# Editing an antibody Fv against a RelE/ParE family toxin

The target is a type II toxin-antitoxin system RelE/ParE family toxin from Rhodospirillales.

Target sequence: MRPGGLFDDLPGNLSRDAARDLLSILKDSQRDWGPMVARKTRDRLVRRCKDIADGWSYGHKRPDVPTRYAVLFVAEPPFIIAYAPETRQVLRILHGARDFTKIFPA

Starting Fv, numbered sequentially along each chain: VH: QVQLVQSGAEVKKPGASVKVSCRASGYTSGNPNVSWVRQAPGQGLEWMGWIFPKYGLADYSQKLQGRVTMTTDTSTNTVYMELRTLQSDDTAVYYCARRGVQTGSSPLHKGEEVWGQGTTVTVSS VL: DVVMTQSPLSLPVTLGQPASISCRSSQSEDHDWLDNEINWFQQGPGQSPRRLIYKVHERDSGVPDRFSGSGSGTDFTLKISRVEAEDVGVYYCMQDSQLTSTFGGGTKVEIK

All structures and binding outcomes here are computed, not measured.

## Candidate 1: light H31Y

Should light H31Y be adopted, the target is predicted to be held about equally tightly. The CDR-L1 histidine has no steady partner, while tyrosine reaches target M36. Meanwhile heavy F52 loses target L10 and light Q98 loses target Q30, which may cancel any gain. The starting design remains the baseline.

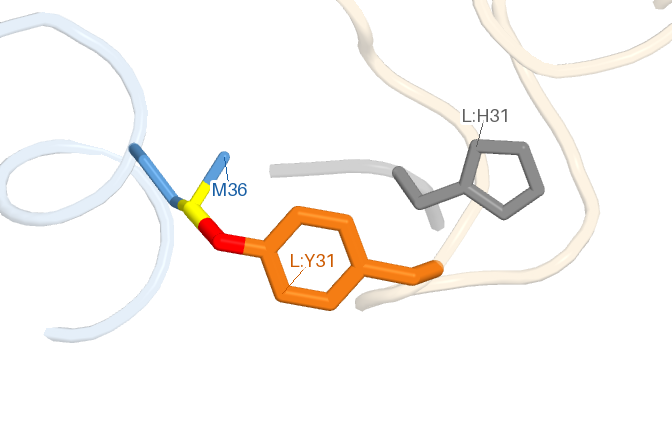
Light H31Y near target M36, with the old binder laid onto the new pose, the old side chain gray, the new one orange and the target blue. Here and below, any dashes link polar atoms that lie close in one sampled model; some don't hold up in repeat predictions, and the text doesn't count them.

## Candidate 2: heavy S35F + heavy W50V + light E29Q

This combination seems to diminish predicted affinity sharply and is discarded. In the baseline, heavy S35 touches target M1 and hydrogen-bonds to the R2 backbone, heavy W50 lies against target P3, F7 and L23, and light E29 has no stable contact. The variant cannot be placed reliably. Valine probably covers the hydrophobic patch poorly, though crowding by the new phenylalanine could also contribute.

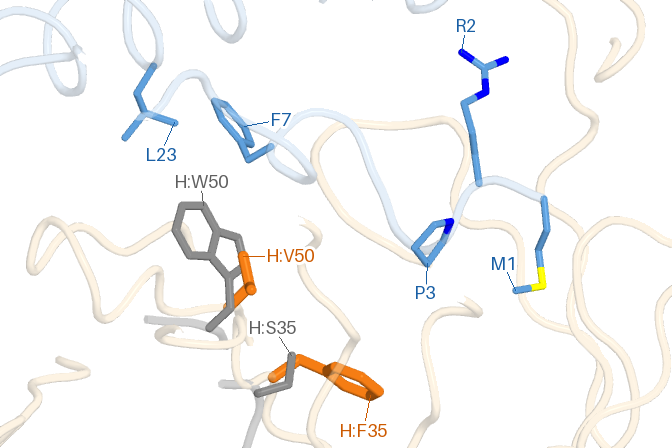
Heavy W50V and heavy S35F with target M1, R2, P3, F7 and L23.

## Candidate 3: heavy L57Y

After heavy L57Y, the binder is expected to hold the target far more loosely than the baseline does. This CDR-H2 leucine nestles among target F7, A19, R20 and L23, and tyrosine yields no convincing complex. The likely explanation is that a larger, rigid ring with a polar tip does not fit this mostly nonpolar site. Leucine stays.

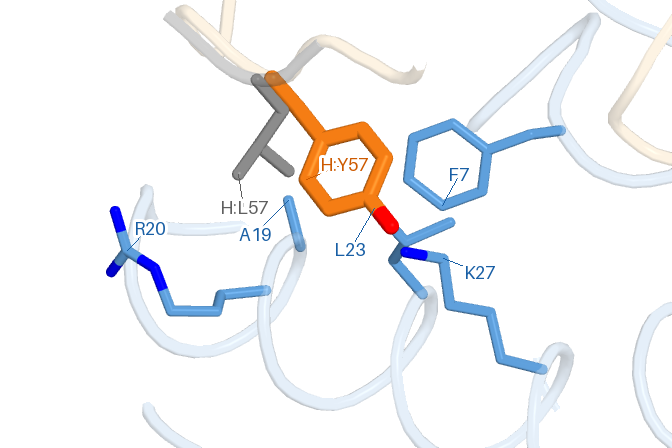
Heavy L57Y laid onto the earlier pose, with target F7, A19, R20, L23 and K27.

## Candidate 4: heavy R99Q

Relative to the baseline, heavy R99Q is predicted to be roughly neutral for binding. Glutamine keeps this CDR-H3 position against target R2 and removes a close pairing of positive charges. That relief may be offset as light Q98 loses target Q30 and light L99 loses target L23. The edit is not kept.

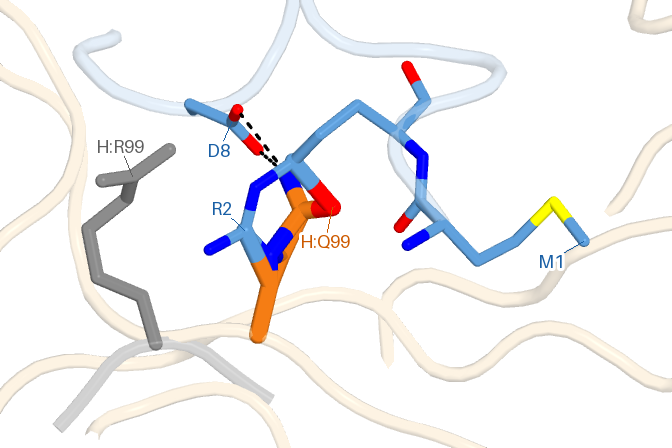
Heavy R99Q with target M1, R2 and D8.

## Candidate 5: light W33G

If light W33G is engineered in, the modelled grip on the target is essentially unchanged. The CDR-L1 tryptophan rests on target P35, whereas glycine only grazes target R39. Heavy E113 gains a hydrogen bond to the target R2 backbone, and light Q98 loses target Q30. The large ring appears dispensable here, but the baseline stands.

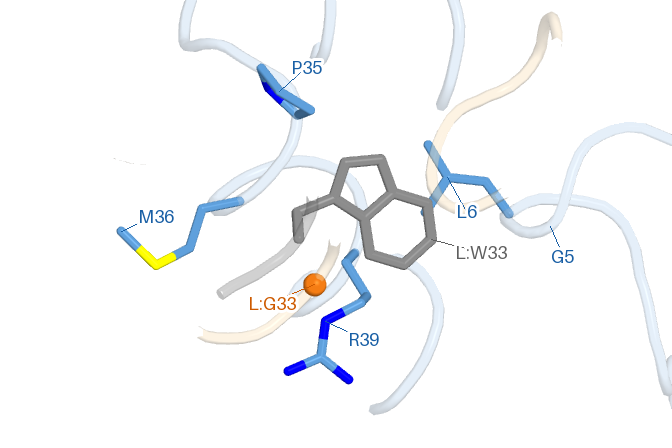
Light W33G with target P35, M36 and R39.

## Candidate 6: heavy G56H + heavy D59P + light L99I

This variant's computed affinity is much lower than the baseline's, so it is dropped. Before editing, heavy G56 brushes target R16, heavy D59 forms a salt bridge with target K27, and light L99 in CDR-L3 sits against target L6, L23, L26 and K27. No dependable structure emerges afterward. Proline removes the charge, histidine adds bulk and isoleucine moves a branch point, and any of these could matter.

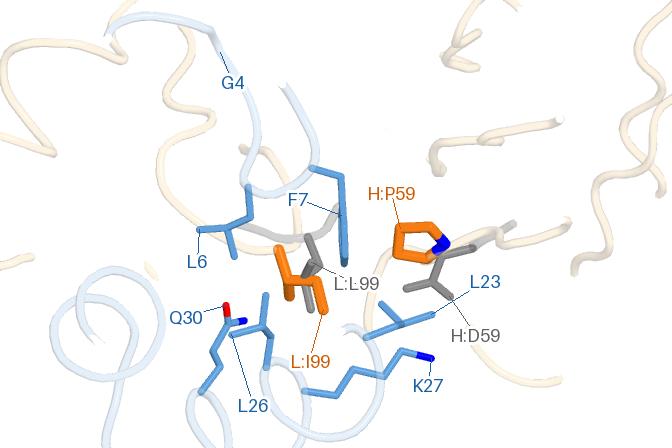
Light L99I and heavy D59P with target L6, L23, L26 and K27.

## Candidate 7: heavy Y55M + heavy K110G + light S97E

Should these edits be adopted, the target is expected to be held far more weakly. Heavy Y55 in CDR-H2 spreads over target L14, S15, R16 and A19, while heavy K110 has no lasting contact and light S97 just skims target L6. With the variant's placement uncertain, both the missing aromatic ring and the new charge beside a leucine are suspects. Nothing carries forward.

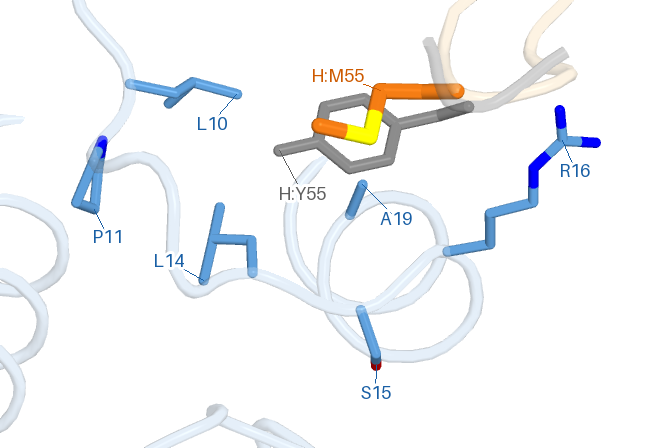
Heavy Y55M with target L14, S15, R16 and A19.

## Candidate 8: heavy V34A + heavy K54Q + light L99R

These edits seem to cut modelled affinity severely and are set aside. In the baseline, heavy V34 has no steady target contact and heavy K54 hydrogen-bonds to the target G12 backbone. Light L99R would put a positive charge among target L6, L23 and L26, next to the like-charged K27. That is a plausible cause, but there is no trustworthy pose or single-edit variant to confirm it.

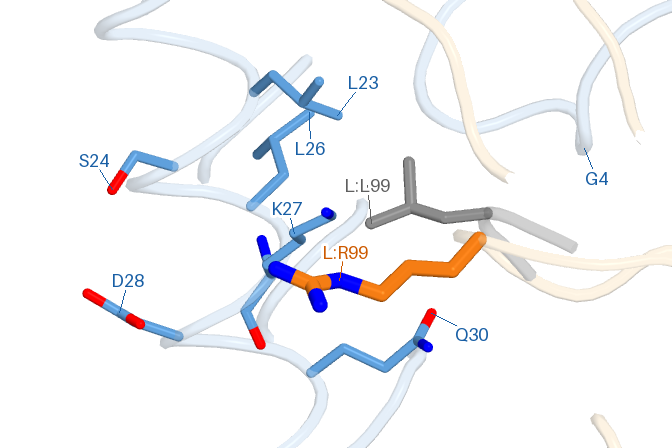
Light L99R laid onto the earlier pose, with target L23, L26, K27 and Q30.

## Candidate 9: heavy Y55V + heavy D59E + light Q98K

After these edits, the binder is predicted to hold on more loosely than the baseline, which stays. Heavy V55 keeps the backbone hydrogen bond to target R16 and still meets A19, but no longer covers L14 or S15. Heavy E59 loses the bridge to target K27 despite retaining its charge, and light K98 only brushes target F7 and Q30.

The pose shifts, bringing heavy N31 and N33 into backbone hydrogen bonds with target L10 and D8. These apparently fail to repay the losses, which include heavy L57 leaving target F7 and light L99 leaving target L6.

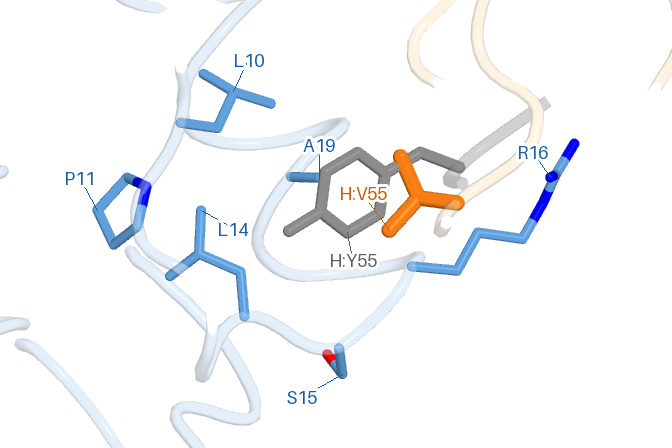
Heavy Y55V with target L10, L14, S15, R16 and A19.

## Candidate 10: heavy K54N + light D30N + light L99F

Relative to the baseline, this set is predicted to be strongly detrimental to binding and is not kept. It alters heavy K54 at target G12, light D30 at target M36, and light L99 among the target's leucines. Phenylalanine is hydrophobic but may be too bulky there, although without a credible complex the cause remains open.

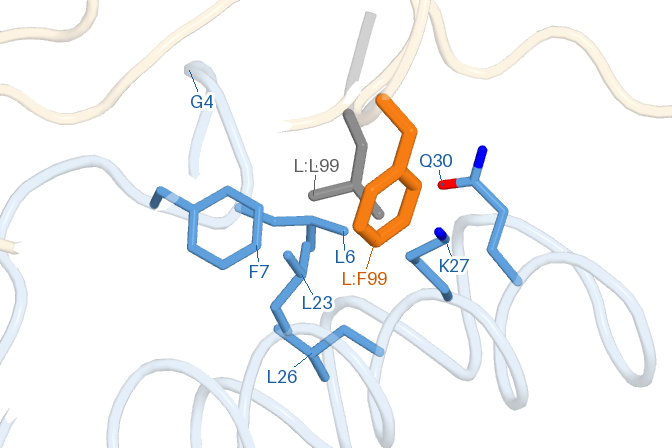
Light L99F with target L6, L23, L26 and K27.

## Candidate 11: heavy Y55L

If heavy Y55L is engineered in, the target is expected to find the binder a far looser partner. No reliable pose remains, and here the edit stands alone. Hydrophobicity is apparently insufficient: the target surface formed by L14, S15, R16 and A19 may need tyrosine's flat ring, reach or hydroxyl. Tyrosine stays.

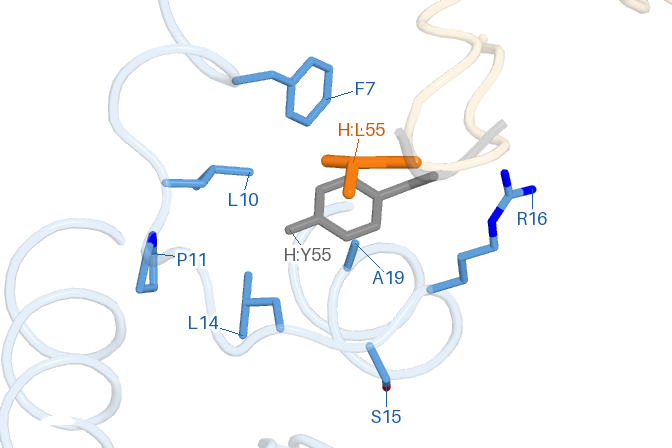
Heavy Y55L with target L14, S15, R16 and A19.

## Candidate 12: heavy D59G

For heavy D59G, computed affinity is far below the baseline's, so aspartate is retained. Glycine cannot form the salt bridge to target K27, and the variant finds no well-defined binding position. Added flexibility in CDR-H2 may contribute. Still, a need for a precisely placed carboxylate would also fit the earlier proline and glutamate variants.

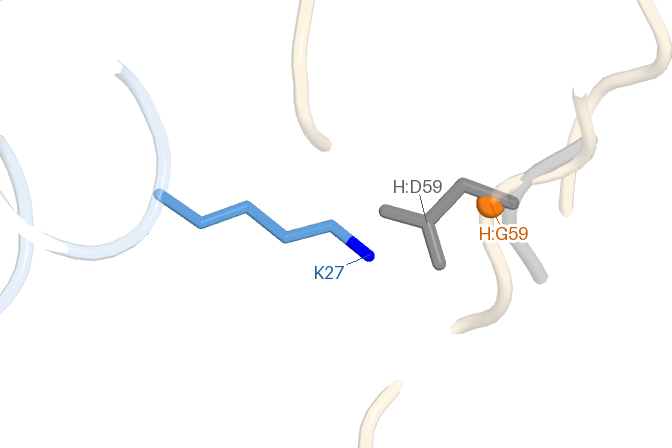
Heavy D59G with target K27.

## Candidate 13: heavy R99Q + heavy E113F + light D30Y

Should this set be adopted, the predicted hold on the target will be much weaker. Heavy Q99 leaves target R2 and only skims P3 and D8, heavy F113 loses glutamate's contact with target M1, and light D96 loses its backbone bond to target G5. Light Y30 does extend from target M36 onto G34 and P35, and hydrogen-bonds to the target W33 backbone.

Since heavy R99Q alone is about neutral, the other edits or their combination are the likelier cause. The baseline is unchanged.

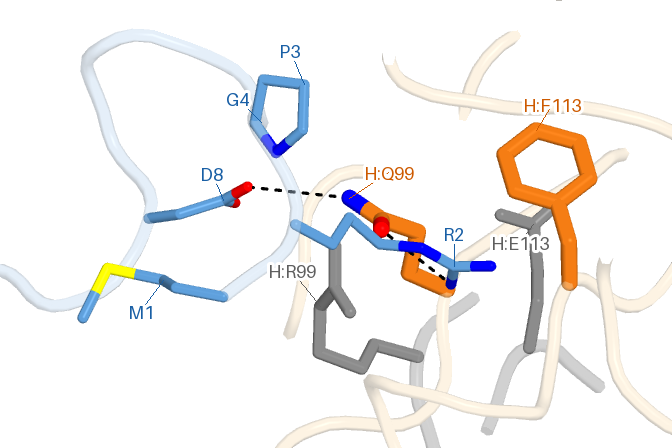
Heavy R99Q and heavy E113F with target M1, R2, P3 and D8.

## Candidate 14: light E37Y

Light E37Y seems to enhance predicted affinity, and this design becomes the baseline. The CDR-L1 glutamate hardly reaches target R2 and R39, whereas tyrosine both lies against R39 and hydrogen-bonds to it. A ring and hydroxyl that engage the arginine appear more useful than an opposite charge that falls short. Light W33 also gains target M36, while light D96 loses its backbone-to-backbone bond with target G5.

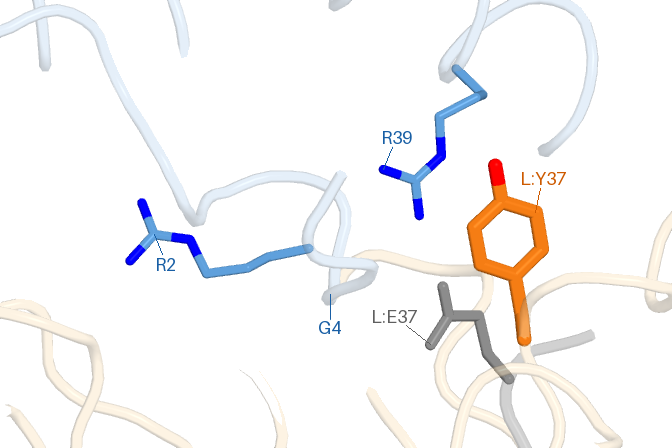
Light E37Y with target R2, G4 and R39.

## Candidate 15: light K55R + light D96E + light Q98I

After these edits, the modelled binder holds on more loosely than the new baseline, so none is kept. Light R55 gains a hydrogen bond to the target R2 backbone. Light I98 trades target Q30 and P35 for L26, A38, R39 and a backbone bond with L6.

However, light D96's contacts with target G4 and G5 give way to a glutamate near the like-charged target D8. The pose shifts, and light L99 loses target L6 and Q30. Repulsion and displacement plausibly outweigh the gains.

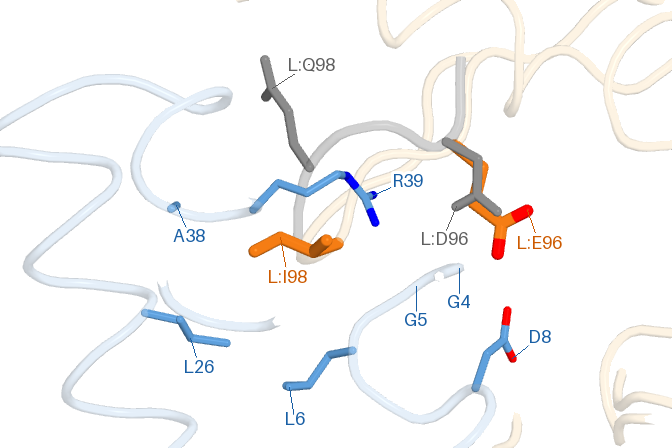
Light Q98I and light D96E with target G4, G5, L6, D8, L26, A38 and R39.

## Candidate 16: heavy P32S + heavy N33Q + light H31Y

Relative to the baseline, this combination is predicted to benefit binding, and all three edits are kept. In CDR-H1, heavy S32 brushes target D8 where proline has no steady contact. Heavy Q33 preserves asparagine's contact with target D8 and its hydrogen bond to the F7 backbone. Light Y31, like the histidine, has no stable partner.

The pose shifts and the light S97 backbone gains a hydrogen bond to target R39. The local contacts do not explain the improvement, and no individual edit can be credited.

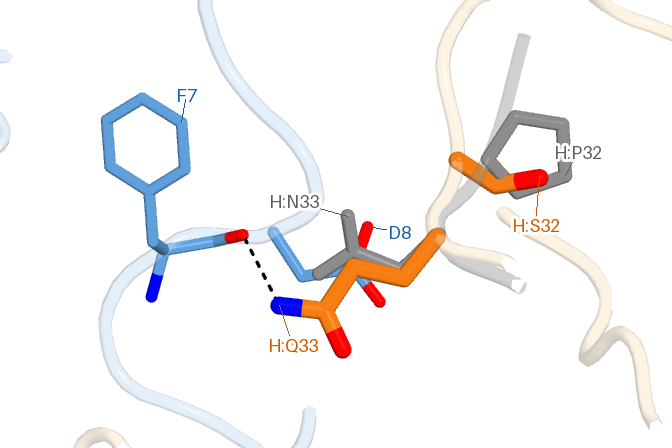
Heavy N33Q and heavy P32S with target F7 and D8.

## What the predictions favor

The best design carries heavy P32S + heavy N33Q + light H31Y + light E37Y. It has a confidently modelled interface and is predicted to bind far better than the start.

Final Fv: VH: QVQLVQSGAEVKKPGASVKVSCRASGYTSGNSQVSWVRQAPGQGLEWMGWIFPKYGLADYSQKLQGRVTMTTDTSTNTVYMELRTLQSDDTAVYYCARRGVQTGSSPLHKGEEVWGQGTTVTVSS VL: DVVMTQSPLSLPVTLGQPASISCRSSQSEDYDWLDNYINWFQQGPGQSPRRLIYKVHERDSGVPDRFSGSGSGTDFTLKISRVEAEDVGVYYCMQDSQLTSTFGGGTKVEIK

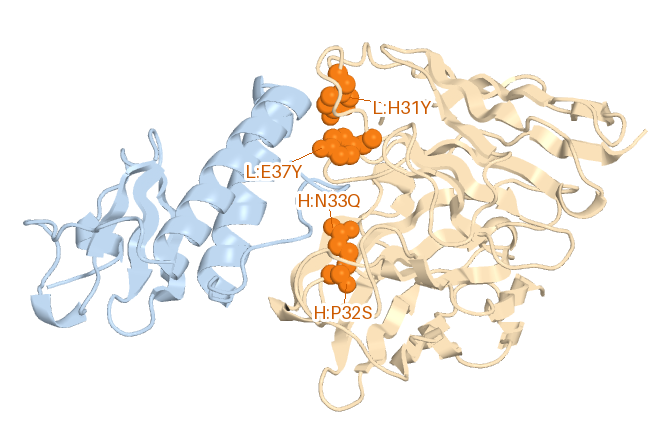
The final complex, with the target pale blue, the binder pale orange and side chains that differ from the start as orange spheres.

The predictions favor a hydrophobic center in which heavy W50, F52 and L57 cover target F7 and its neighbors, while light L99 meets target L6, L23 and L26. Single edits give the clearest support to CDR-H2: tyrosine at heavy 55 against target L14, R16 and A19, leucine at heavy 57, and aspartate at heavy 59 paired with target K27. Leucine also looks preferable at light 99, though its replacements all come with other edits.

Around that center, the models favor tyrosine at light 37 against target R39. Target D8 ends up with polar partners, heavy Q33 and a salt bridge from heavy R99, while the starting contacts with target M1 and R2 do not persist.

The changes to avoid, on these predictions, are reshaping the central hydrophobic side chains, swapping heavy Y55 for an aliphatic residue and removing the heavy D59 carboxylate. More tentatively, they also disfavor positive charge among the target's leucines and negative charge beside target D8.